Client: The target is a Nudix hydrolase domain-containing protein from Eubacteriales.

Target sequence: MDCTFNTTEGKFNLRVGAVITDGSRVLVGKDSRVDFYTVIGGRVKLGETAEAAILREIREETGVSAEIDRLYSISEKFFRFDGIAYHELEFLFLIKPFDVSLIDETAIQCDSADQCLVWLDSTKEPDMPVFPKHLFEAVNSPDPELRFITVSEP

Starting minibinder: GDEDEDERRFEEALRRFFRTLRRRGMNQVEAYYAVYEARKAEDPEIRALLRRLLAMDEDDPNFSRVAREYMAAIKAAGDEDDDELISRMPQ

Co-folded model of the target and the binder:
């Protein structure tokens, strides 16, 4: 069961994301039906720690048993959809370097799936928006201190 | 091929649709949802509304009215996977 709550006043989601890099590239997810990239991750399950959640998500999406370097940021996000106010918390983790050739090759194969993983060059402007917006910063020039970020869609 | 060109034209039309929705004040999450549903739509009524919207000029006085009809239709047809997608679309 996901740590997600619907109320008469709005909706709450708790999510985790992972920064996986080989130094100059960052691994992101792409759904063929949308025009943006997102970090690897997902919802936290009720009773699951955020660290356990991101390690589970990485294993599920890449086949790799990774190690966390550190928590990079906590983002609180406020946006509206269909008149519903959304309130999200997202924990973004830096992942310790590992041999990226261990990533399941079928996960990167976009031709036969709606969803796949893509390597982006973090030093170049991407061809589509990337979320979260501070992802490339986390790869290229990571802040040594934990970042707390507020995102609000007007 | 002709199939590749038709796909290219459709994708360009969707990019124009997104920009038009944004310019007319639709928030980013809802504009992304509109295009997501456009790519997956199978419902004939939704497809008909979409075809009308993609054929309209940017300044068509009926655009906002038809866009509201389209948005209402896709939200009524929405499913469980939509909520996961919506949560991935922060500004």
């Amino acid at each position: 069961m996901d740590c997600t709550f619907n109320t008469t006043e709005g909706k709450f989601n708790l999510r985790v994301g992972a920064v996986i890099t080989d130094g100059s590239r960052v691994l992101v997810g792409k759904d063929s039906r949308v025009d943006f990239y997102t970090v690897i991750g997902g919802r936290v399950k009720l009773g699951e720690t955020a660290e356990a959640a991101i390690l589970r998500e990485i294993r599920e999406e890449t086949g790799v048993s990774a190690e966390i370097d550190r928590l990079y940021s906590i983002s609180e996000k406020f946006f509206r959809f269909d008149g519903i106010a959304y309130h999200e918390l997202e924990f973004l983790f830096l992942i310790k370097p590992f041999d990226v050739s261990l990533i399941d090759e079928t996960a990167i194969q976009c031709d036969s799936a709606d969803q796949c993983l893509v390597w982006l060059d973090s030093t170049k402007e991407p061809d589509m928006p990337v979320f979260p917006k501070h992802l490339f910063e986390a790869v290229n020039s990571p802040d040594p201190e934990l970042r707390f970020i507020t995102v609000s869609e007007p | 091929g002709d199939e590749d060109e038709d796909e290219r034209r459709f994708e360009e039309a969707l990019r124009r649709f997104f920009r038009t929705l944004r310019r007319r004040g639709m928030n980013q999450v809802e504009a992304y949802y509109a295009v997501y549903e456009a790519r997956k739509a199978e419902d004939p009524e939704i497809r008909a509304l979409l075809r009308r919207l993609l054929a309209m000029d940017e300044d068509d006085p009926n655009f906002s009215r038809v866009a509201r009809e389209y948005m209402a239709a896709i939200k009524a047809a929405g499913d469980e996977d939509d909520d996961e997608l919506i949560s991935r679309m922060p500004q």

Consultant: Every structure here, and every gain, loss or lack of change, is a computational estimate rather than a measurement.

Client: The first trial is Y36E+K75Y. Binder Tyr36 rests against target Arg33 and Val34, while Lys75 touches target Phe81 and forms a salt bridge with Asp82.

Consultant: This is expected to hurt badly, leaving no reliable binding pose. Losing an aromatic surface and a charge pair together could explain it.

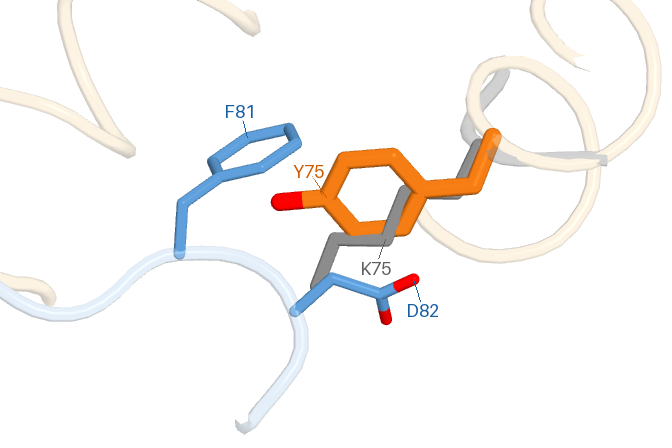
K75Y overlaid on the incumbent's pose near target Phe81 and Asp82, with the old side chain gray, the new one orange and target residues blue. The close-ups each come from a single predicted structure, whose polar contacts are dashed; the description keeps to bonds found in a majority of the models.

Client: What about E30R+Y32W? Binder Glu30 touches target Phe81 and hydrogen-bonds to the Asp82 backbone; Tyr32 lies against target Phe36.

Consultant: The pair is expected to hurt greatly, and the binder's placement becomes uncertain. Either larger side chain might crowd the interface.

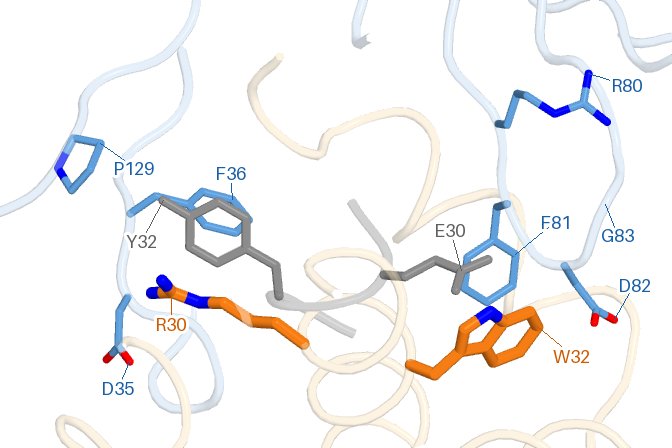
E30R+Y32W overlaid on the incumbent's pose near target Phe36, Phe81 and Asp82.

Client: And R39E+K75E+R88E? Binder Arg39 hydrogen-bonds to the target Arg33 backbone and pairs with Asp35. Lys75 pairs with target Asp82, and Arg88 sits near target Arg15.

Consultant: Together they are expected to hurt severely, with no dependable complex. Glu88 might relieve a repulsion, but the other two reversals would put acids opposite acids.

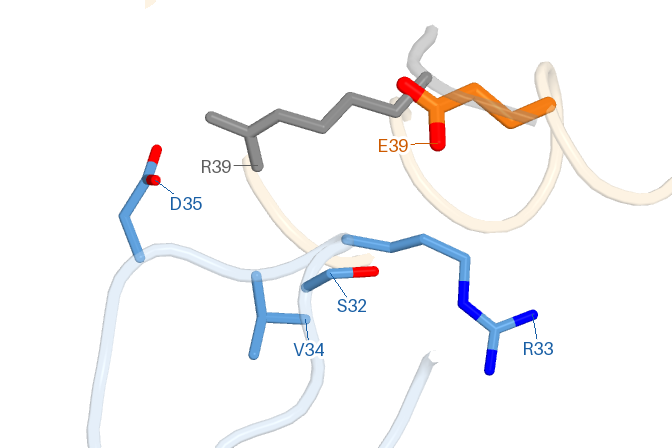
R39E overlaid on the incumbent's pose near target Arg33 and Asp35.

Client: Next is Y32H+I86R. Binder Tyr32 meets target Phe36, and Ile86 nestles against target Phe81 and Tyr86.

Consultant: These are expected to hurt a lot, and no convincing pose emerges. Both put more polar groups against aromatic rings, which probably prefer hydrophobic partners.

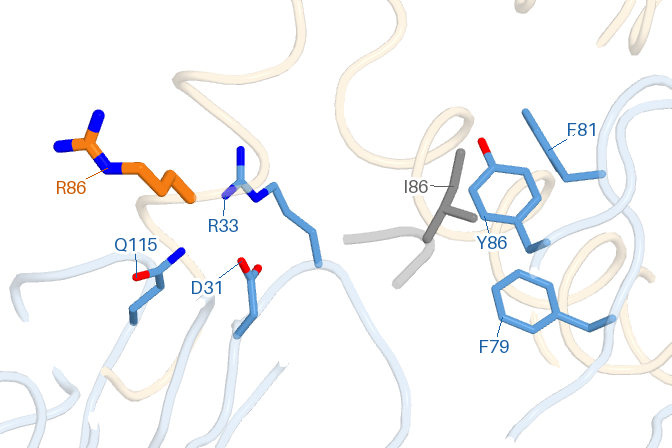
I86R overlaid on the incumbent's pose near target Phe79, Phe81 and Tyr86.

Client: How about V29A+E30T+P90G? Binder Val29 contacts target Phe79 and Phe81, Glu30 contacts Phe81 and the Asp82 backbone, and Pro90 contacts Phe131.

Consultant: This is expected to help, and it becomes the incumbent. Ala29 keeps both phenylalanines, Thr30 grazes target Arg80 and Phe81, and Gly90 brushes Phe79. Binder Arg88 now reaches target Phe36 and Gln91 reaches Phe131, though some contacts elsewhere disappear. Glycine may let the tail resettle, but no single mutation can take the credit.

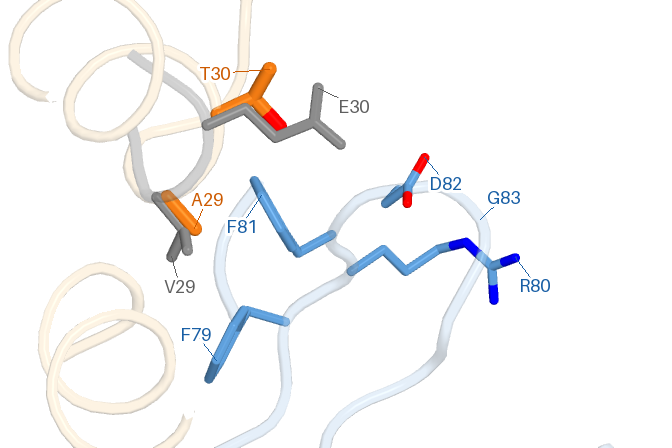
V29A+E30T beside target Phe79, Arg80, Phe81 and Asp82.

Client: Then T30D+E45R+L85M? Binder Thr30 only skims the target, Glu45 has no lasting contact, and Leu85 sits against target Asp31, Arg33 and Val34.

Consultant: The combination is expected to hurt heavily, yielding no trustworthy pose. An acid near target Asp82 is one possible cause among three changes.

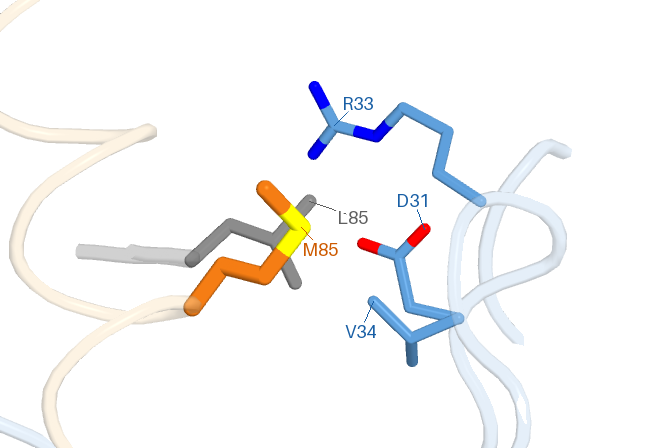
L85M beside target Asp31, Arg33 and Val34.

Client: What of A29V+T30D? Binder Ala29 touches target Phe79 and Phe81, with Thr30 just reaching Arg80 and Phe81.

Consultant: It is expected to hurt. Val29 keeps both rings and Asp30 gains a hydrogen bond to the target Asp82 backbone. Bringing two acids together may cost more than that bond returns.

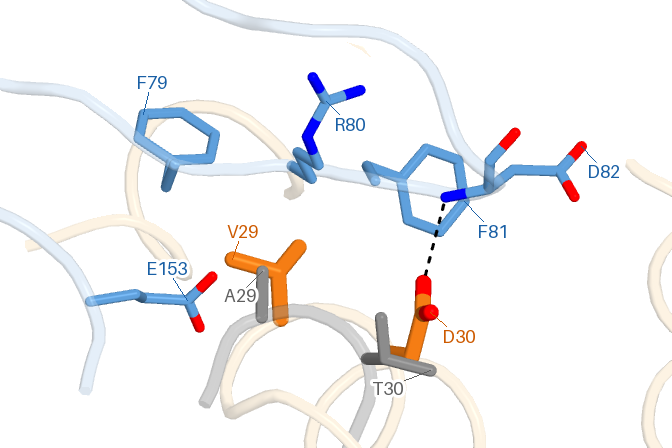
A29V+T30D beside target Phe79, Phe81 and Asp82.

Client: And N27T+A29V? Binder Asn27, in a loop, hydrogen-bonds to the target Arg80 backbone and touches Glu153. Ala29 faces the same two rings.

Consultant: Those are expected to hurt sharply, with no settled pose. Valine has fitted here before, so suspicion falls on threonine, which lacks asparagine's amide.

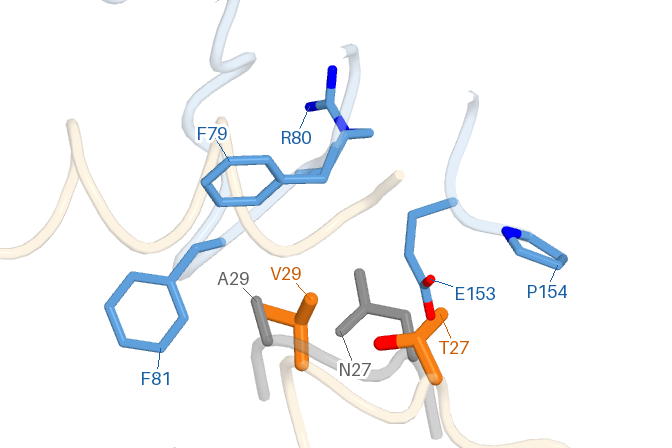
N27T+A29V overlaid on the incumbent's pose near target Phe79, Arg80, Phe81 and Glu153.

Client: Next, A29V+L85M. Binder Ala29 lies on target Phe79 and Phe81, and Leu85 on Asp31, Arg33 and Val34.

Consultant: The pair is expected to help, making it the new incumbent. Val29 holds both rings, and Met85 keeps target Asp31 and Val34. Binder Asn27 gains a hydrogen bond to target Glu153, though Arg22 loses its salt bridge there. Binder Tyr36 and Arg39 regain packing on target Val34 and Arg33. Flexible methionine may accommodate that loop better, although neither mutation is tested alone. Their earlier setbacks may therefore owe more to the accompanying mutations.

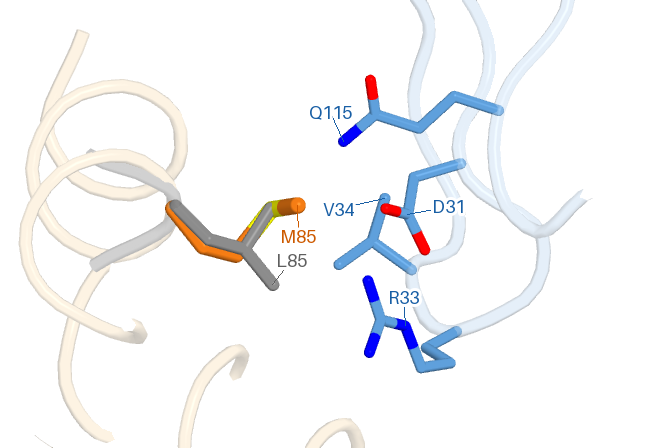
L85M beside target Asp31, Arg33, Val34 and Gln115.

Client: How does E84M+M89A fare? Binder Glu84 grazes target Arg15 and Arg43, while Met89 leans on Phe36.

Consultant: It is expected to hurt considerably, leaving the pose unresolved. Alanine probably cannot cover the ring, and an acid near two arginines is lost too.

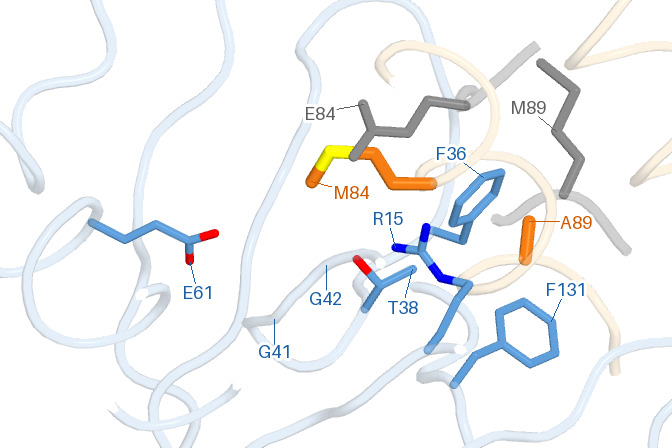
E84M+M89A beside target Arg15, Phe36 and Phe131.

Client: And N27S+E37M+Q91N? Binder Asn27 bonds to target Glu153 and the Arg80 backbone, Glu37 makes no regular contact, and Gln91 touches target Phe131.

Consultant: The set is expected to hurt. Ser27 keeps the Arg80 bond but loses Glu153, and Met37 stays unengaged. Asn91 retains Phe131 and adds a hydrogen bond to target Lys77. Serine may be too short to bridge both partners.

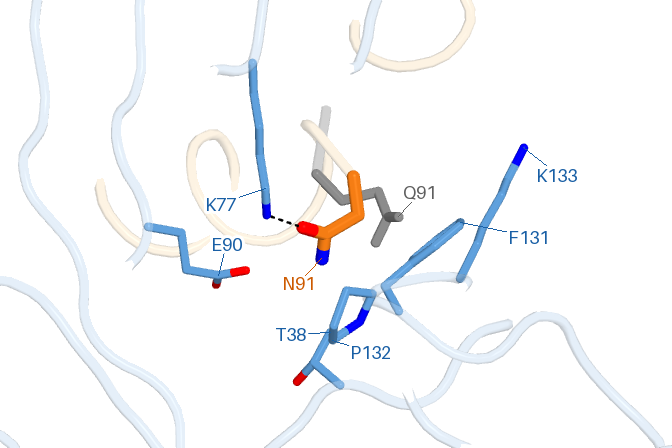
Q91N beside target Lys77 and Phe131.

Client: What about N27T+D81E? Binder Asn27 links target Arg80 and Glu153; Asp81 has no persistent contact.

Consultant: This is expected to hurt greatly, with no credible placement. The other mutation is conservative, so losing the asparagine's hydrogen bonds seems the likelier cause.

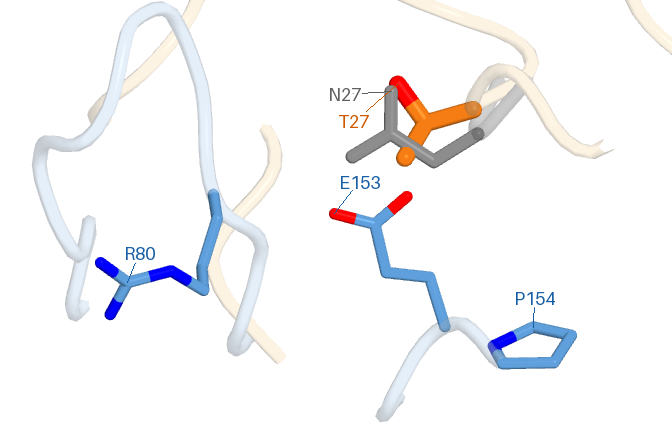
N27T overlaid on the incumbent's pose near target Arg80, Glu153 and Pro154.

Client: Then Q28N+T30Y+Q91L? Binder Gln28 brushes target Phe131 and Glu153, Thr30 brushes Arg80 and Phe81, and Gln91 rests on Phe131.

Consultant: All together they are expected to hurt badly, and the complex becomes uncertain. Tyrosine may be too bulky there, but these light contacts explain little.

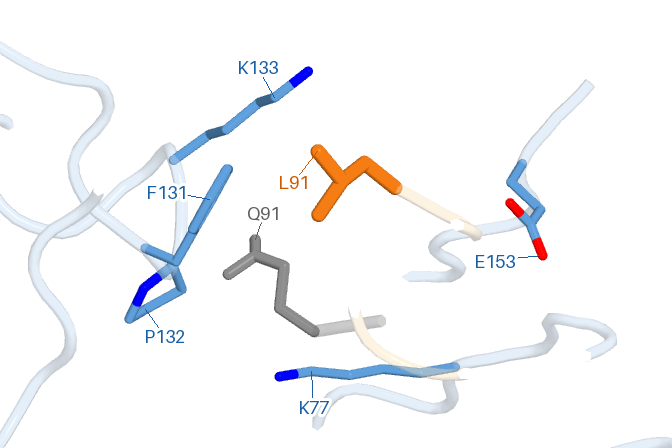
Q91L overlaid on the incumbent's pose near target Lys77, Phe131 and Glu153.

Client: And N27K+Y32I+Q91V? Binder Asn27 holds target Arg80 and Glu153, Tyr32 spans Phe36 and Phe131, and Gln91 also meets Phe131.

Consultant: The trio is expected to hurt severely, without a reliable pose. Removing both the bridging amide and a ring between two phenylalanines plausibly undermines the fit.

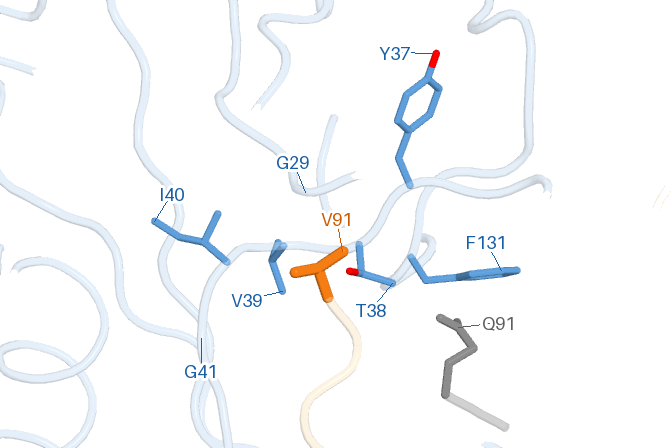
Q91V overlaid on the incumbent's pose near target Thr38 and Phe131.

Client: How about R15V+Q28K+R39I? Binder Arg15 grazes target Asp35, Gln28 grazes Phe131 and Glu153, and Arg39 grips Arg33 and Asp35.

Consultant: These are expected to hurt a great deal, and no pose stands out. Isoleucine's side chain offers neither a salt bridge nor a hydrogen bond, which may be the main loss.

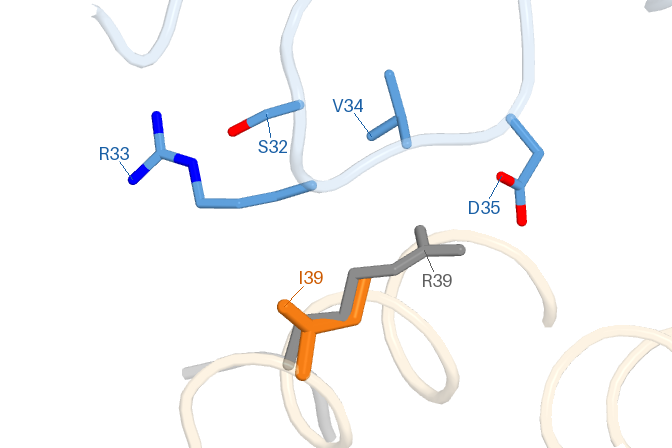
R39I overlaid on the incumbent's pose near target Arg33, Val34 and Asp35.

Client: What of N27T+R52Q+A73L? Binder Asn27 bonds to target Arg80 and Glu153, while Arg52 and Ala73 have no steady partner there.

Consultant: This is expected to hurt heavily, giving no dependable complex. Threonine at 27 is a recurring suspect, though the other two could disturb the binder's fold.

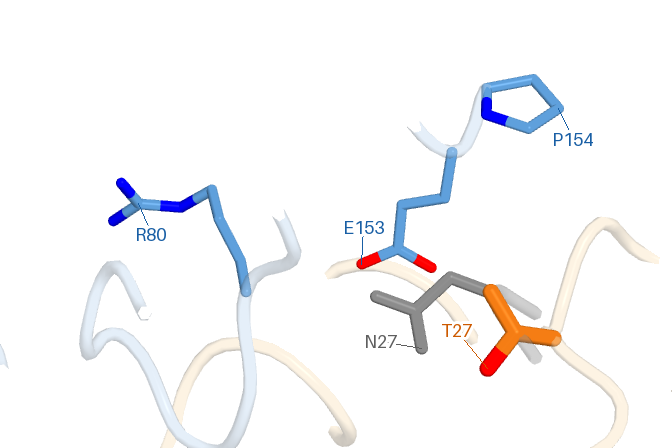
N27T overlaid on the incumbent's pose near target Arg80, Glu153 and Pro154.

Client: And R15Q+Y33H? Binder Arg15 lightly touches target Asp35, and Tyr33 lies against Phe81.

Consultant: The pair is expected to hurt greatly. His33 still meets Phe81, but Gln15 makes no stable contact. Binder Asn27 loses its bond to target Glu153, and Tyr36 and Lys40 slip off target Val34 and Arg33. A smaller, more polar ring may seat the helix less well, though the lost charge could also matter.

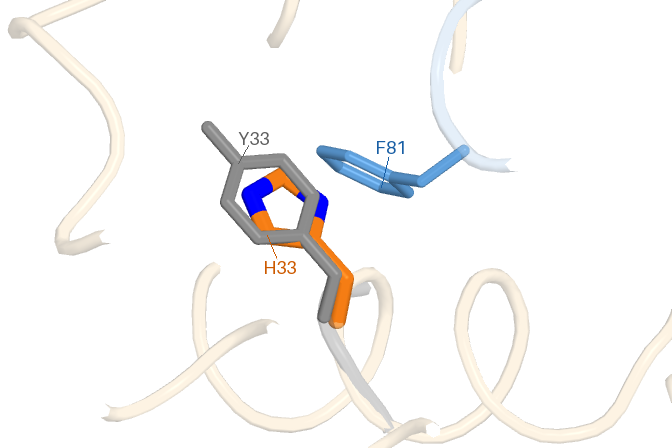
Y33H beside target Phe81.

Client: Which design comes out best?

Consultant: The incumbent from the A29V+L85M trial. It differs from the start by E30T+L85M+P90G, with Val29 restored, and is predicted to be far better, with a confidently modelled interface.

Final sequence: GDEDEDERRFEEALRRFFRTLRRRGMNQVTAYYAVYEARKAEDPEIRALLRRLLAMDEDDPNFSRVAREYMAAIKAAGDEDDDEMISRMGQ

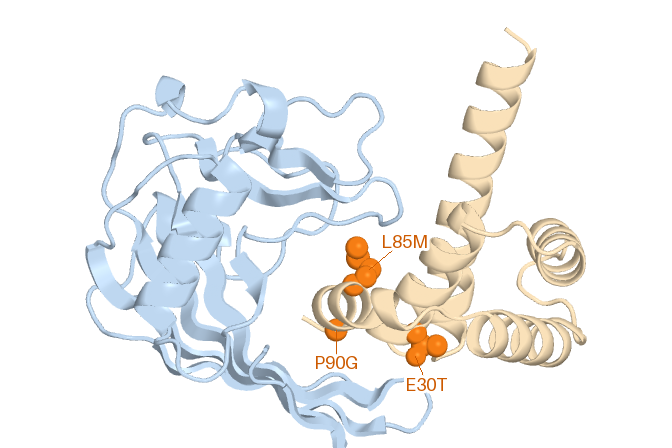
The whole final complex, with the target pale blue, the binder pale orange and side chains that differ from the start as orange spheres.

Client: So what does this target want from a binder?

Consultant: The predictions favor hydrophobic cover for its aromatic residues. Binder Val29, Tyr33 and Ile86 gather around target Phe81, while Tyr32 and Met89 cover Phe36, with Tyr32 also reaching Phe131. Binder Tyr36 and Met85 lie against the target loop around Val34.

They also favor specific polar partners: binder Asn27 for target Glu153 and the Arg80 backbone, positive Arg39 and Lys75 for target Asp35 and Asp82, and negative Asp83 for target Lys11 and Arg43. The best design has small, neutral threonine at 30 and glycine at 90.

They argue against replacing binder Asn27, putting charge or bulk at 30, reversing the salt bridges, or making the side chains on the target's rings more polar. Because every trial combines mutations, each single-position preference remains an inference.